Biochemist: The target is an endonuclease domain-containing protein from Chitinophagaceae.

Target sequence: MKNTTSDSDKHYGYQLADPLFYVALKQYAQRMRAQPTHAEMLLWNALRGKKLDGHKFRRQHIIGRYITDLVCLKKRLIIEIDGLIHQLPDNQQSDAERQEELEGMGFTVTRFTNKEVETQLEDVLEKIGSILNKLQEISTQ

Starting minibinder: SRAEEIIQEVVEKAVKRYGGKYKDLYKRLLRKAVNATDDEAIELINAALEEVDPGERKDQLVIMLELKREFKRRLAQ

Predicted starting complex, target first:
Amino acid sequence: MKNTTSDSDKHYGYQLADPLFYVALKQYAQRMRAQPTHAEMLLWNALRGKKLDGHKFRRQHIIGRYITDLVCLKKRLIIEIDGLIHQLPDNQQSDAERQEELEGMGFTVTRFTNKEVETQLEDVLEKIGSILNKLQEISTQ
Amino acid sequence: SRAEEIIQEVVEKAVKRYGGKYKDLYKRLLRKAVNATDDEAIELINAALEEVDPGERKDQLVIMLELKREFKRRLAQ
């Protein structure tokens, strides 16, 4: 099992620190792919199959120690879909830590609310497309 | 006991950092984890997450994994 890092998903800097961590994250990501929220389903259906300007997105993908909602690896773009619960002070601290760590790994983090995705999907897709056009592709070294 | 003292300290630090909504859940999780193998700890965390509001589960998974890691580290000190 030498190719766990290259076989399924890049874990970007956390894969060797705690094997328990990666096993738990992987199991939970699989569950969330099977049980998407309504907003997640809407946005994923619009992005899957390279539908937005040929860019490949993955959903419930592990980056570092975090399960991201959507990611385009070649552009290092993470898209997070936030519910209202993330506006509470306790969740704001963990959200800030999450974002700082992901950005420190070279990712751009863009957030949309469930309401924006559910009621303004075309505007969301236009914003994502604009961001993608500005971002440089990462070579797969 | 030493384990209980460490649990109180680890959980109190988590409450100061992340809030007290799941304070009792953290304590119950760590008490069950004292003698747990890694595989058992994953099952314990999965069970604990069923008591967490669905929208908080991604964040709480990371927090619970870190709490378990810190607890075991201090227990082994």

Structural biologist: Every structure and binding effect discussed here is computed, not measured.

Biochemist: R57M: keep or toss, going by predicted binding?

Structural biologist: Toss; predicted binding worsens sharply. Arg57, in the binder's fourth helix, rests against target Tyr28, close to the like charge of target Arg31. Methionine would remove that repulsion, yet the variant has no reliable bound arrangement. Arginine's flat, charged tip may suit the tyrosine ring well enough to outweigh the cost.

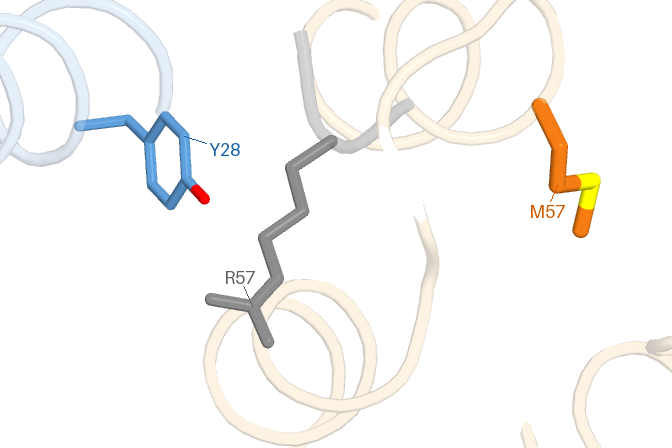
R57M overlaid on the earlier design's pose near target Tyr28, with the old side chain gray, the new one orange and target residues blue. Only one of the repeated predictions is pictured each time, with dashes for its possible hydrogen bonds; the text follows the consensus of the predictions, so the two can differ.

Biochemist: Judge the L49K variant: does modelled binding drop?

Structural biologist: Yes, steeply. Leu49, in the binder's third helix, also touches target Tyr28, and with lysine the model cannot place the binder convincingly. I infer that a positive charge fits poorly in this hydrophobic contact, especially with target Arg31 nearby.

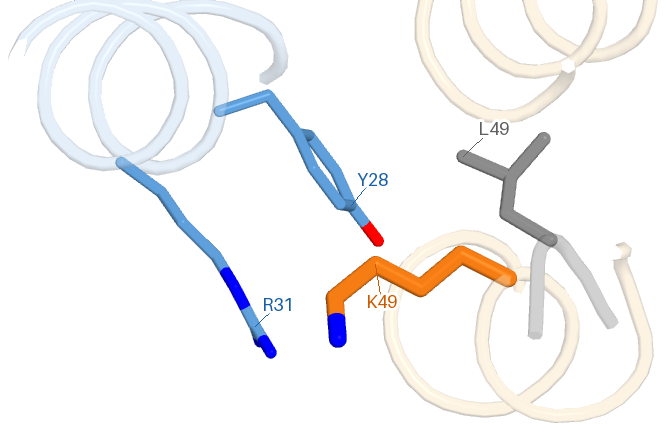
L49K beside target Tyr28 and Arg31.

Biochemist: Would I42S make the binder worse or better in the predictions?

Structural biologist: Worse. Ile42, in the binder's third helix, sits against target Leu20 and Val23. The serine variant's docking is uncertain, but a small polar side chain would presumably leave those greasy residues poorly covered.

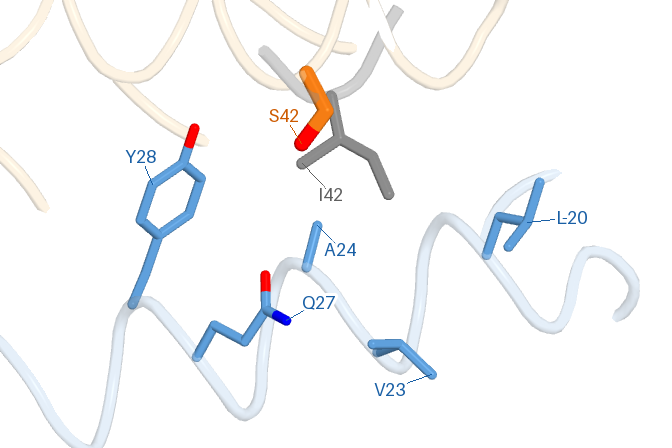
I42S with target Leu20, Val23, Ala24, Gln27 and Tyr28.

Biochemist: Is E56G predicted to gain affinity?

Structural biologist: No, predicted affinity falls a long way. Glu56, early in the binder's fourth helix, leans on target Ile85, and the glycine variant yields no trustworthy complex. Glycine removes the side chain and tends to loosen helices, so either effect could be responsible.

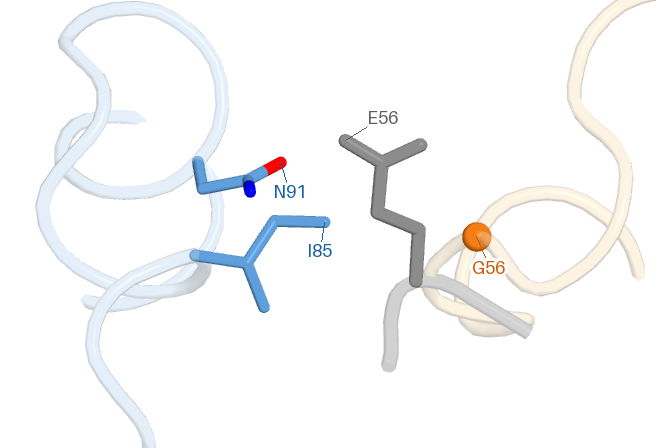
E56G near target Ile85 and Asn91.

Biochemist: Categorise D53E: expected to enhance affinity, reduce it or be neutral?

Structural biologist: Neutral in the model, so the starting design remains the current lead. Position 53 lies in a binder loop, and neither acid keeps a lasting contact with the target. Elsewhere, binder Asp38 settles against target Leu20, and binder Glu56 touches and hydrogen-bonds to target Asn91, without evident benefit.

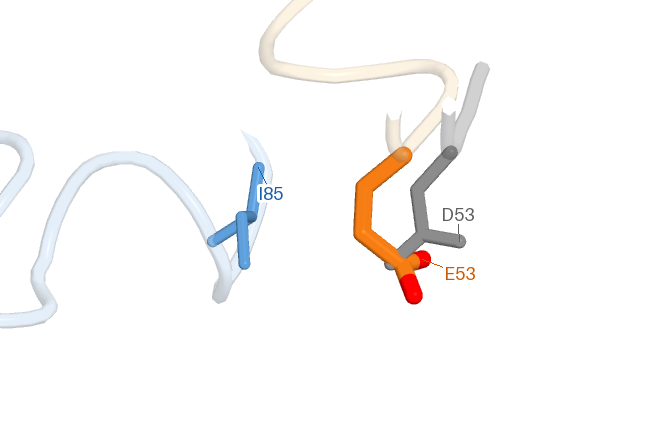
D53E with target Ile85.

Biochemist: Does predicted binding say keep or toss for A41K?

Structural biologist: Toss; computed binding worsens. Ala41, in the binder's third helix, only grazes target Leu20, and lysine does no more. Binder Asp38 gains contact with that leucine while binder Ile42 loses it. Trading a hydrophobic partner for an acidic one may account for the decline.

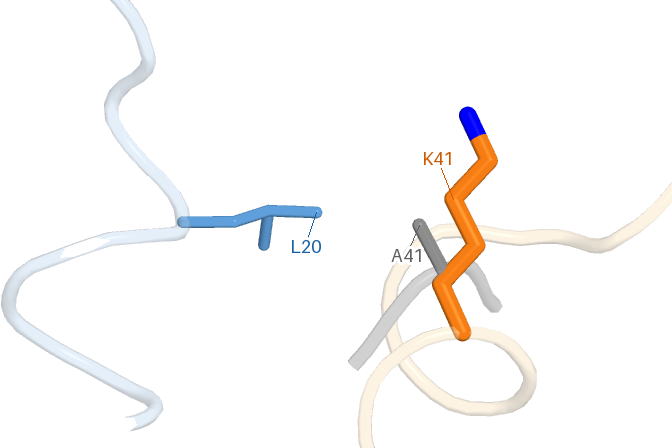
A41K beside target Leu20.

Biochemist: Does modelled binding drop with V62M?

Structural biologist: Yes, by a wide margin. Val62, in the binder's fourth helix, nestles against target Arg65 and Tyr66. Methionine leaves the binder without a dependable placement. Both side chains are hydrophobic, so shape is the likelier issue: the site may accommodate a compact branch but not a longer chain.

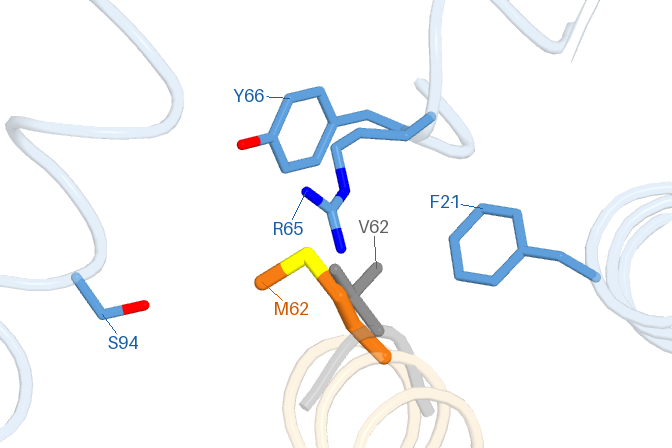
V62M among target Phe21, Arg65, Tyr66 and Ser94.

Biochemist: Hypothetically, would L61W bind worse or better?

Structural biologist: Much worse, the model predicts. Leu61, in the binder's fourth helix, fits against target Leu25 and Tyr28. No credible complex emerges with tryptophan, whose rigid double ring probably needs more room than this hydrophobic site offers.

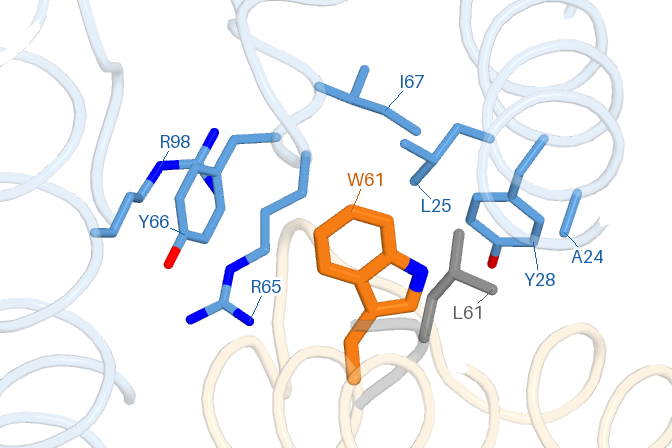
L61W overlaid on the earlier design's pose, with target residues including Ala24, Leu25, Tyr28 and Ile67.

Biochemist: Does K68W raise computed affinity?

Structural biologist: No, computed affinity is about unchanged. Lys68, in the binder's fourth helix, lies against target Leu20, whereas tryptophan merely brushes it. Binder Asp38 gains contact with Leu20, and binder Arg69 forms a salt bridge with target Asp18. Those additions may offset the looser fit.

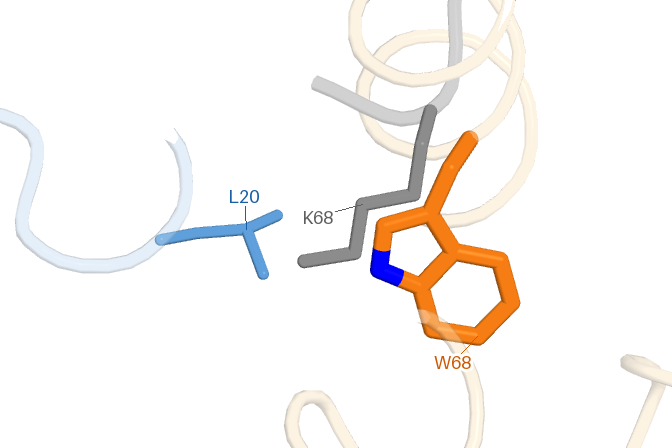
K68W beside target Leu20.

Biochemist: Which category is predicted for R57I: enhancing, reducing or neutral?

Structural biologist: Strongly affinity-reducing in the prediction. Like methionine, isoleucine replaces the binder arginine lying on target Tyr28 and leaves the docking unresolved. Neither a flexible nor a branched hydrophobic side chain stands in for it, which suggests that arginine's reach or charged tip matters.

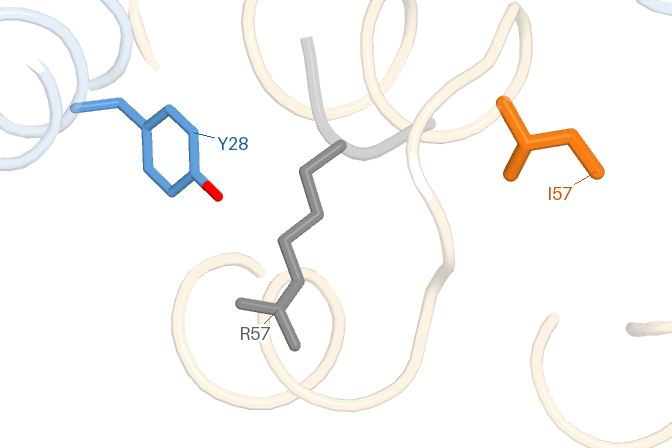
R57I overlaid on the earlier design's pose near target Tyr28.

Biochemist: D38W: keep or toss, on computed binding?

Structural biologist: Toss; predicted binding weakens. Asp38, in the binder's third helix, just skims target Leu20, and tryptophan makes fuller contact. However, binder Ile42 loses Leu20 and binder Glu56 loses target Ile85. The large ring seems to win its contact at the expense of existing ones.

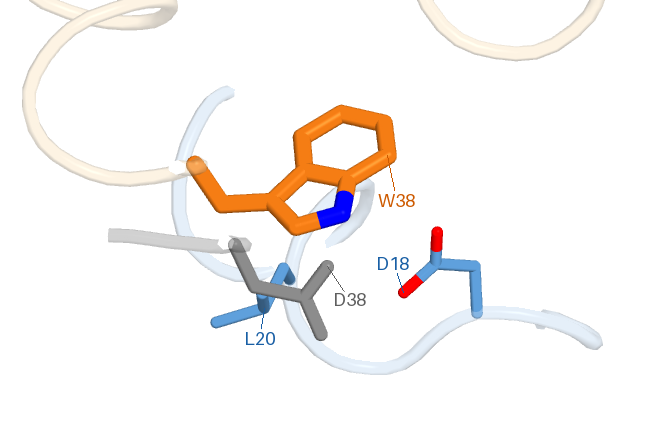
D38W near target Asp18 and Leu20.

Biochemist: Judge R17Y: does predicted binding fall?

Structural biologist: No, it holds roughly steady, and the current lead stays. Arg17, in the binder's first helix, forms a salt bridge with target Glu97. Tyrosine instead lies against target Gln93 and Glu97 and hydrogen-bonds to Gln93. It looks like an even exchange on this polar surface.

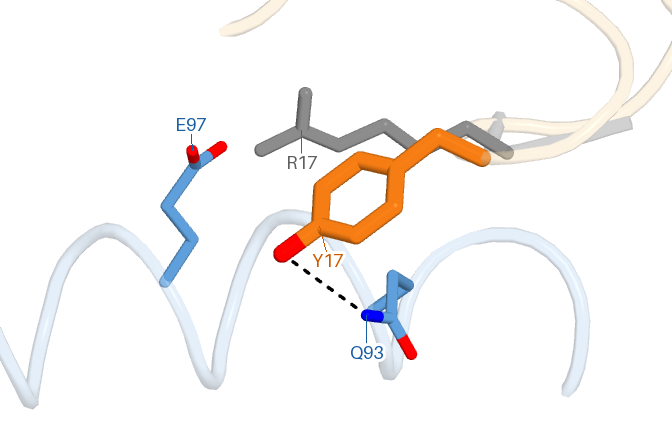
R17Y with target Gln93 and Glu97.

Biochemist: Would K68F be expected to bind worse or better?

Structural biologist: Better, and it becomes the current lead. Phenylalanine keeps lysine's contact with target Leu20. Binder Asp38 and Arg69 also meet that leucine, and Arg69 pairs with target Asp18, though binder Tyr18 loses its hydrogen bond to target Glu97. The Asp38 contact and the salt bridge appeared with tryptophan too, without a gain. The advantage more plausibly comes from closer covering of Leu20, by the smaller ring and by Arg69.

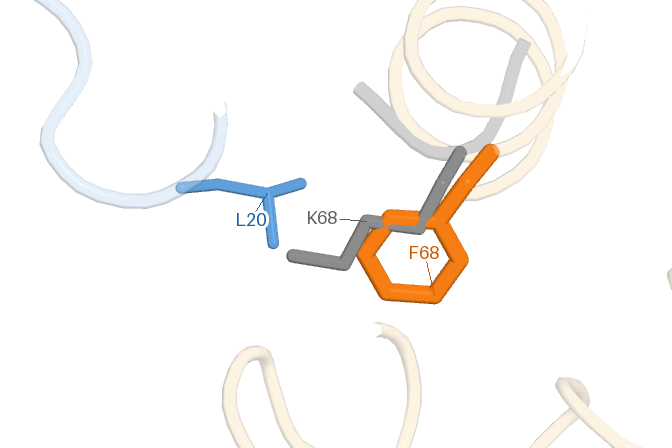
K68F beside target Leu20.

Biochemist: On that background, is L61V predicted to gain affinity?

Structural biologist: No, predicted affinity falls far below the current lead's. The shorter valine scarcely reaches target Leu25 and Tyr28, which leucine contacts well, and binder Ile42 loses touch with target Ala24. Together with the tryptophan variant, this suggests a site that is sensitive to size in both directions.

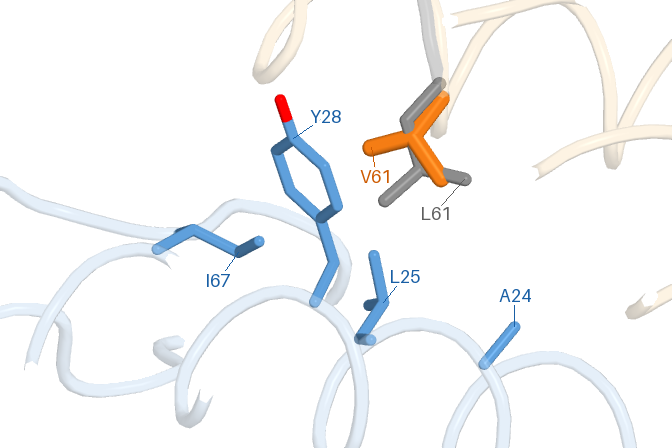
L61V among target Ala24, Leu25, Tyr28 and Ile67.

Biochemist: Categorise K58F by its modelled effect on affinity.

Structural biologist: Affinity-reducing, and heavily so in the model. Lys58, in the binder's fourth helix, runs along target Met32 and Ile67. It hydrogen-bonds to target Gln60 and the backbone of Ile67, and forms a salt bridge with target Asp69. The phenylalanine variant has no well-defined bound position. A ring could supply hydrophobic surface but none of those polar bonds, which probably explains the loss.

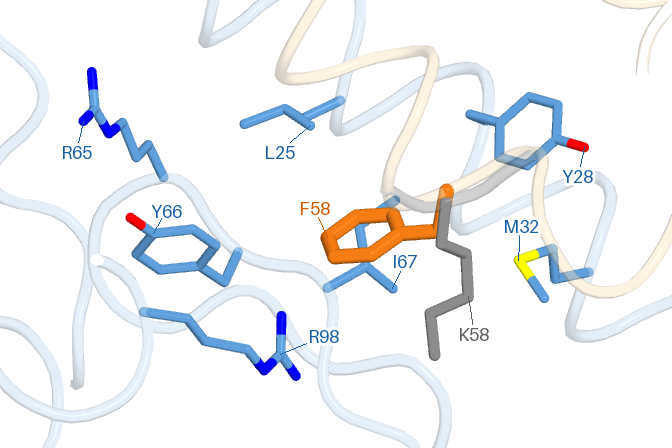
K58F overlaid on the earlier design's pose, with target residues including Tyr28, Met32, Ile67 and Arg98.

Biochemist: Keep or toss N46F, as far as predicted binding goes?

Structural biologist: Keep; predicted binding improves, and the current lead is now K68F+N46F. Asn46, in the binder's third helix, hardly reaches target Arg31. Phenylalanine spreads across target Ala24, Gln27, Tyr28 and Arg31, apparently filling underused space along that helix. Binder Tyr18 also settles against target Gln93 and Glu97 and recovers its hydrogen bond to Glu97, which may contribute.

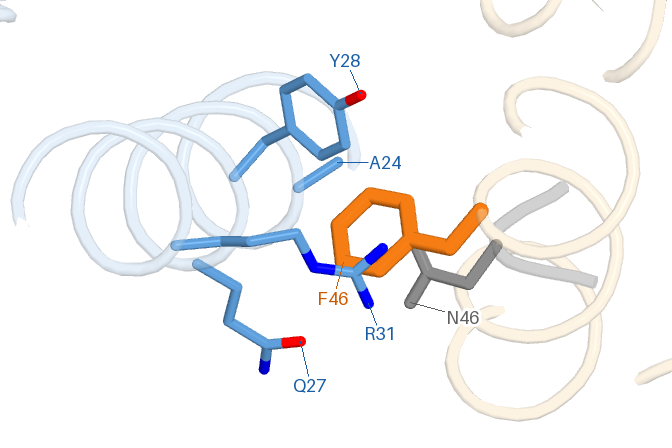
N46F with target Ala24, Gln27, Tyr28 and Arg31.

Biochemist: Judge the D59N variant: does computed binding drop?

Structural biologist: No, it climbs, and the replacement joins the current lead. Asp59, in the binder's fourth helix, touches target Ser94 and forms a salt bridge with target Arg98, but sits near the like charge of target Asp95. Asparagine keeps the Ser94 contact and hydrogen-bonds to both Asp95 and Arg98. A neutral amide can donate and accept hydrogen bonds, so it likely suits this mixed-charge site by relieving repulsion while still engaging the arginine.

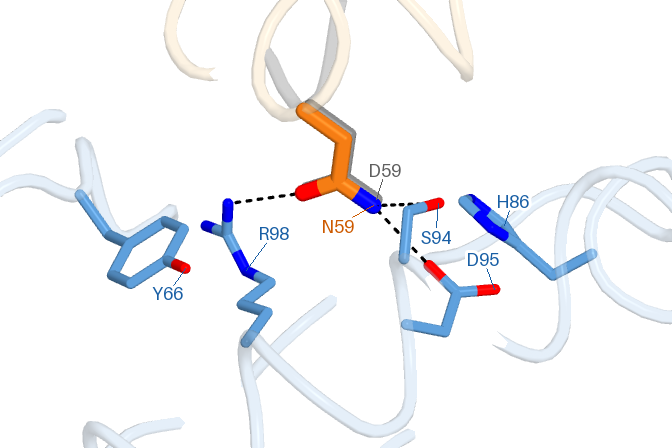
D59N among target Tyr66, His86, Ser94, Asp95 and Arg98.

Biochemist: Which design comes out best overall?

Structural biologist: N46F+D59N+K68F. It is predicted to bind far better than the starting design, and its interface is modelled with confidence.

Its sequence: SRAEEIIQEVVEKAVKRYGGKYKDLYKRLLRKAVNATDDEAIELIFAALEEVDPGERKNQLVIMLELFREFKRRLAQ

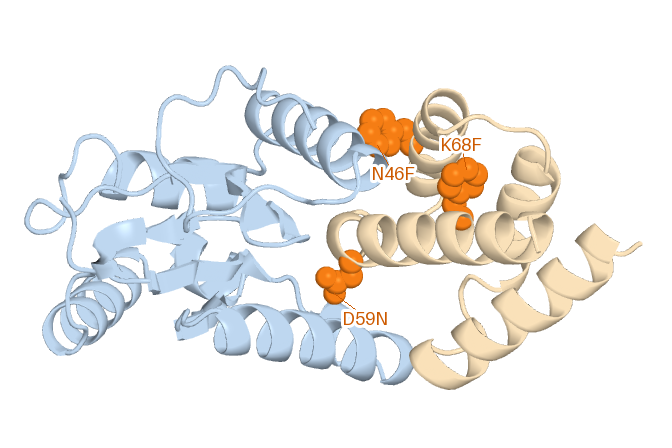
The whole final complex, with the target pale blue, the binder pale orange and the side chains that differ from the start as orange spheres.

Biochemist: What does this target want from a binder?

Structural biologist: The predictions favor well-fitted hydrophobic cover along the target helix running from Leu20 to Met32, supplied by the binder's third and fourth helices. That means isoleucine at binder position 42, phenylalanine at 46 and 68, and leucine at 49 and 61, with compact valine at 62 against target Arg65 and Tyr66. Binder Leu65 and Glu66 also contact target Phe21, but no variant probes them.

Beside that patch, the predictions favor specific polar side chains on the binder: lysine at 58 for target Gln60 and Asp69, asparagine at 59 between target Asp95 and Arg98, and glutamate at 56 by target Ile85 and Asn91. Arginine at 57 is worth retaining, although its direct contact with target Tyr28 fades in the final model. Binder position 17 takes arginine or tyrosine, and 53 takes either acid.

The predictions argue against extra bulk at binder positions 38, 61 and 62, shrinking 42, 56 or 61, lysine at 41 or 49, and hydrophobic replacements at 57 or 58. A nearby like charge is not reason enough to change a residue: the favored replacement, at 59, removes the charge while keeping the shape and the ability to hydrogen-bond.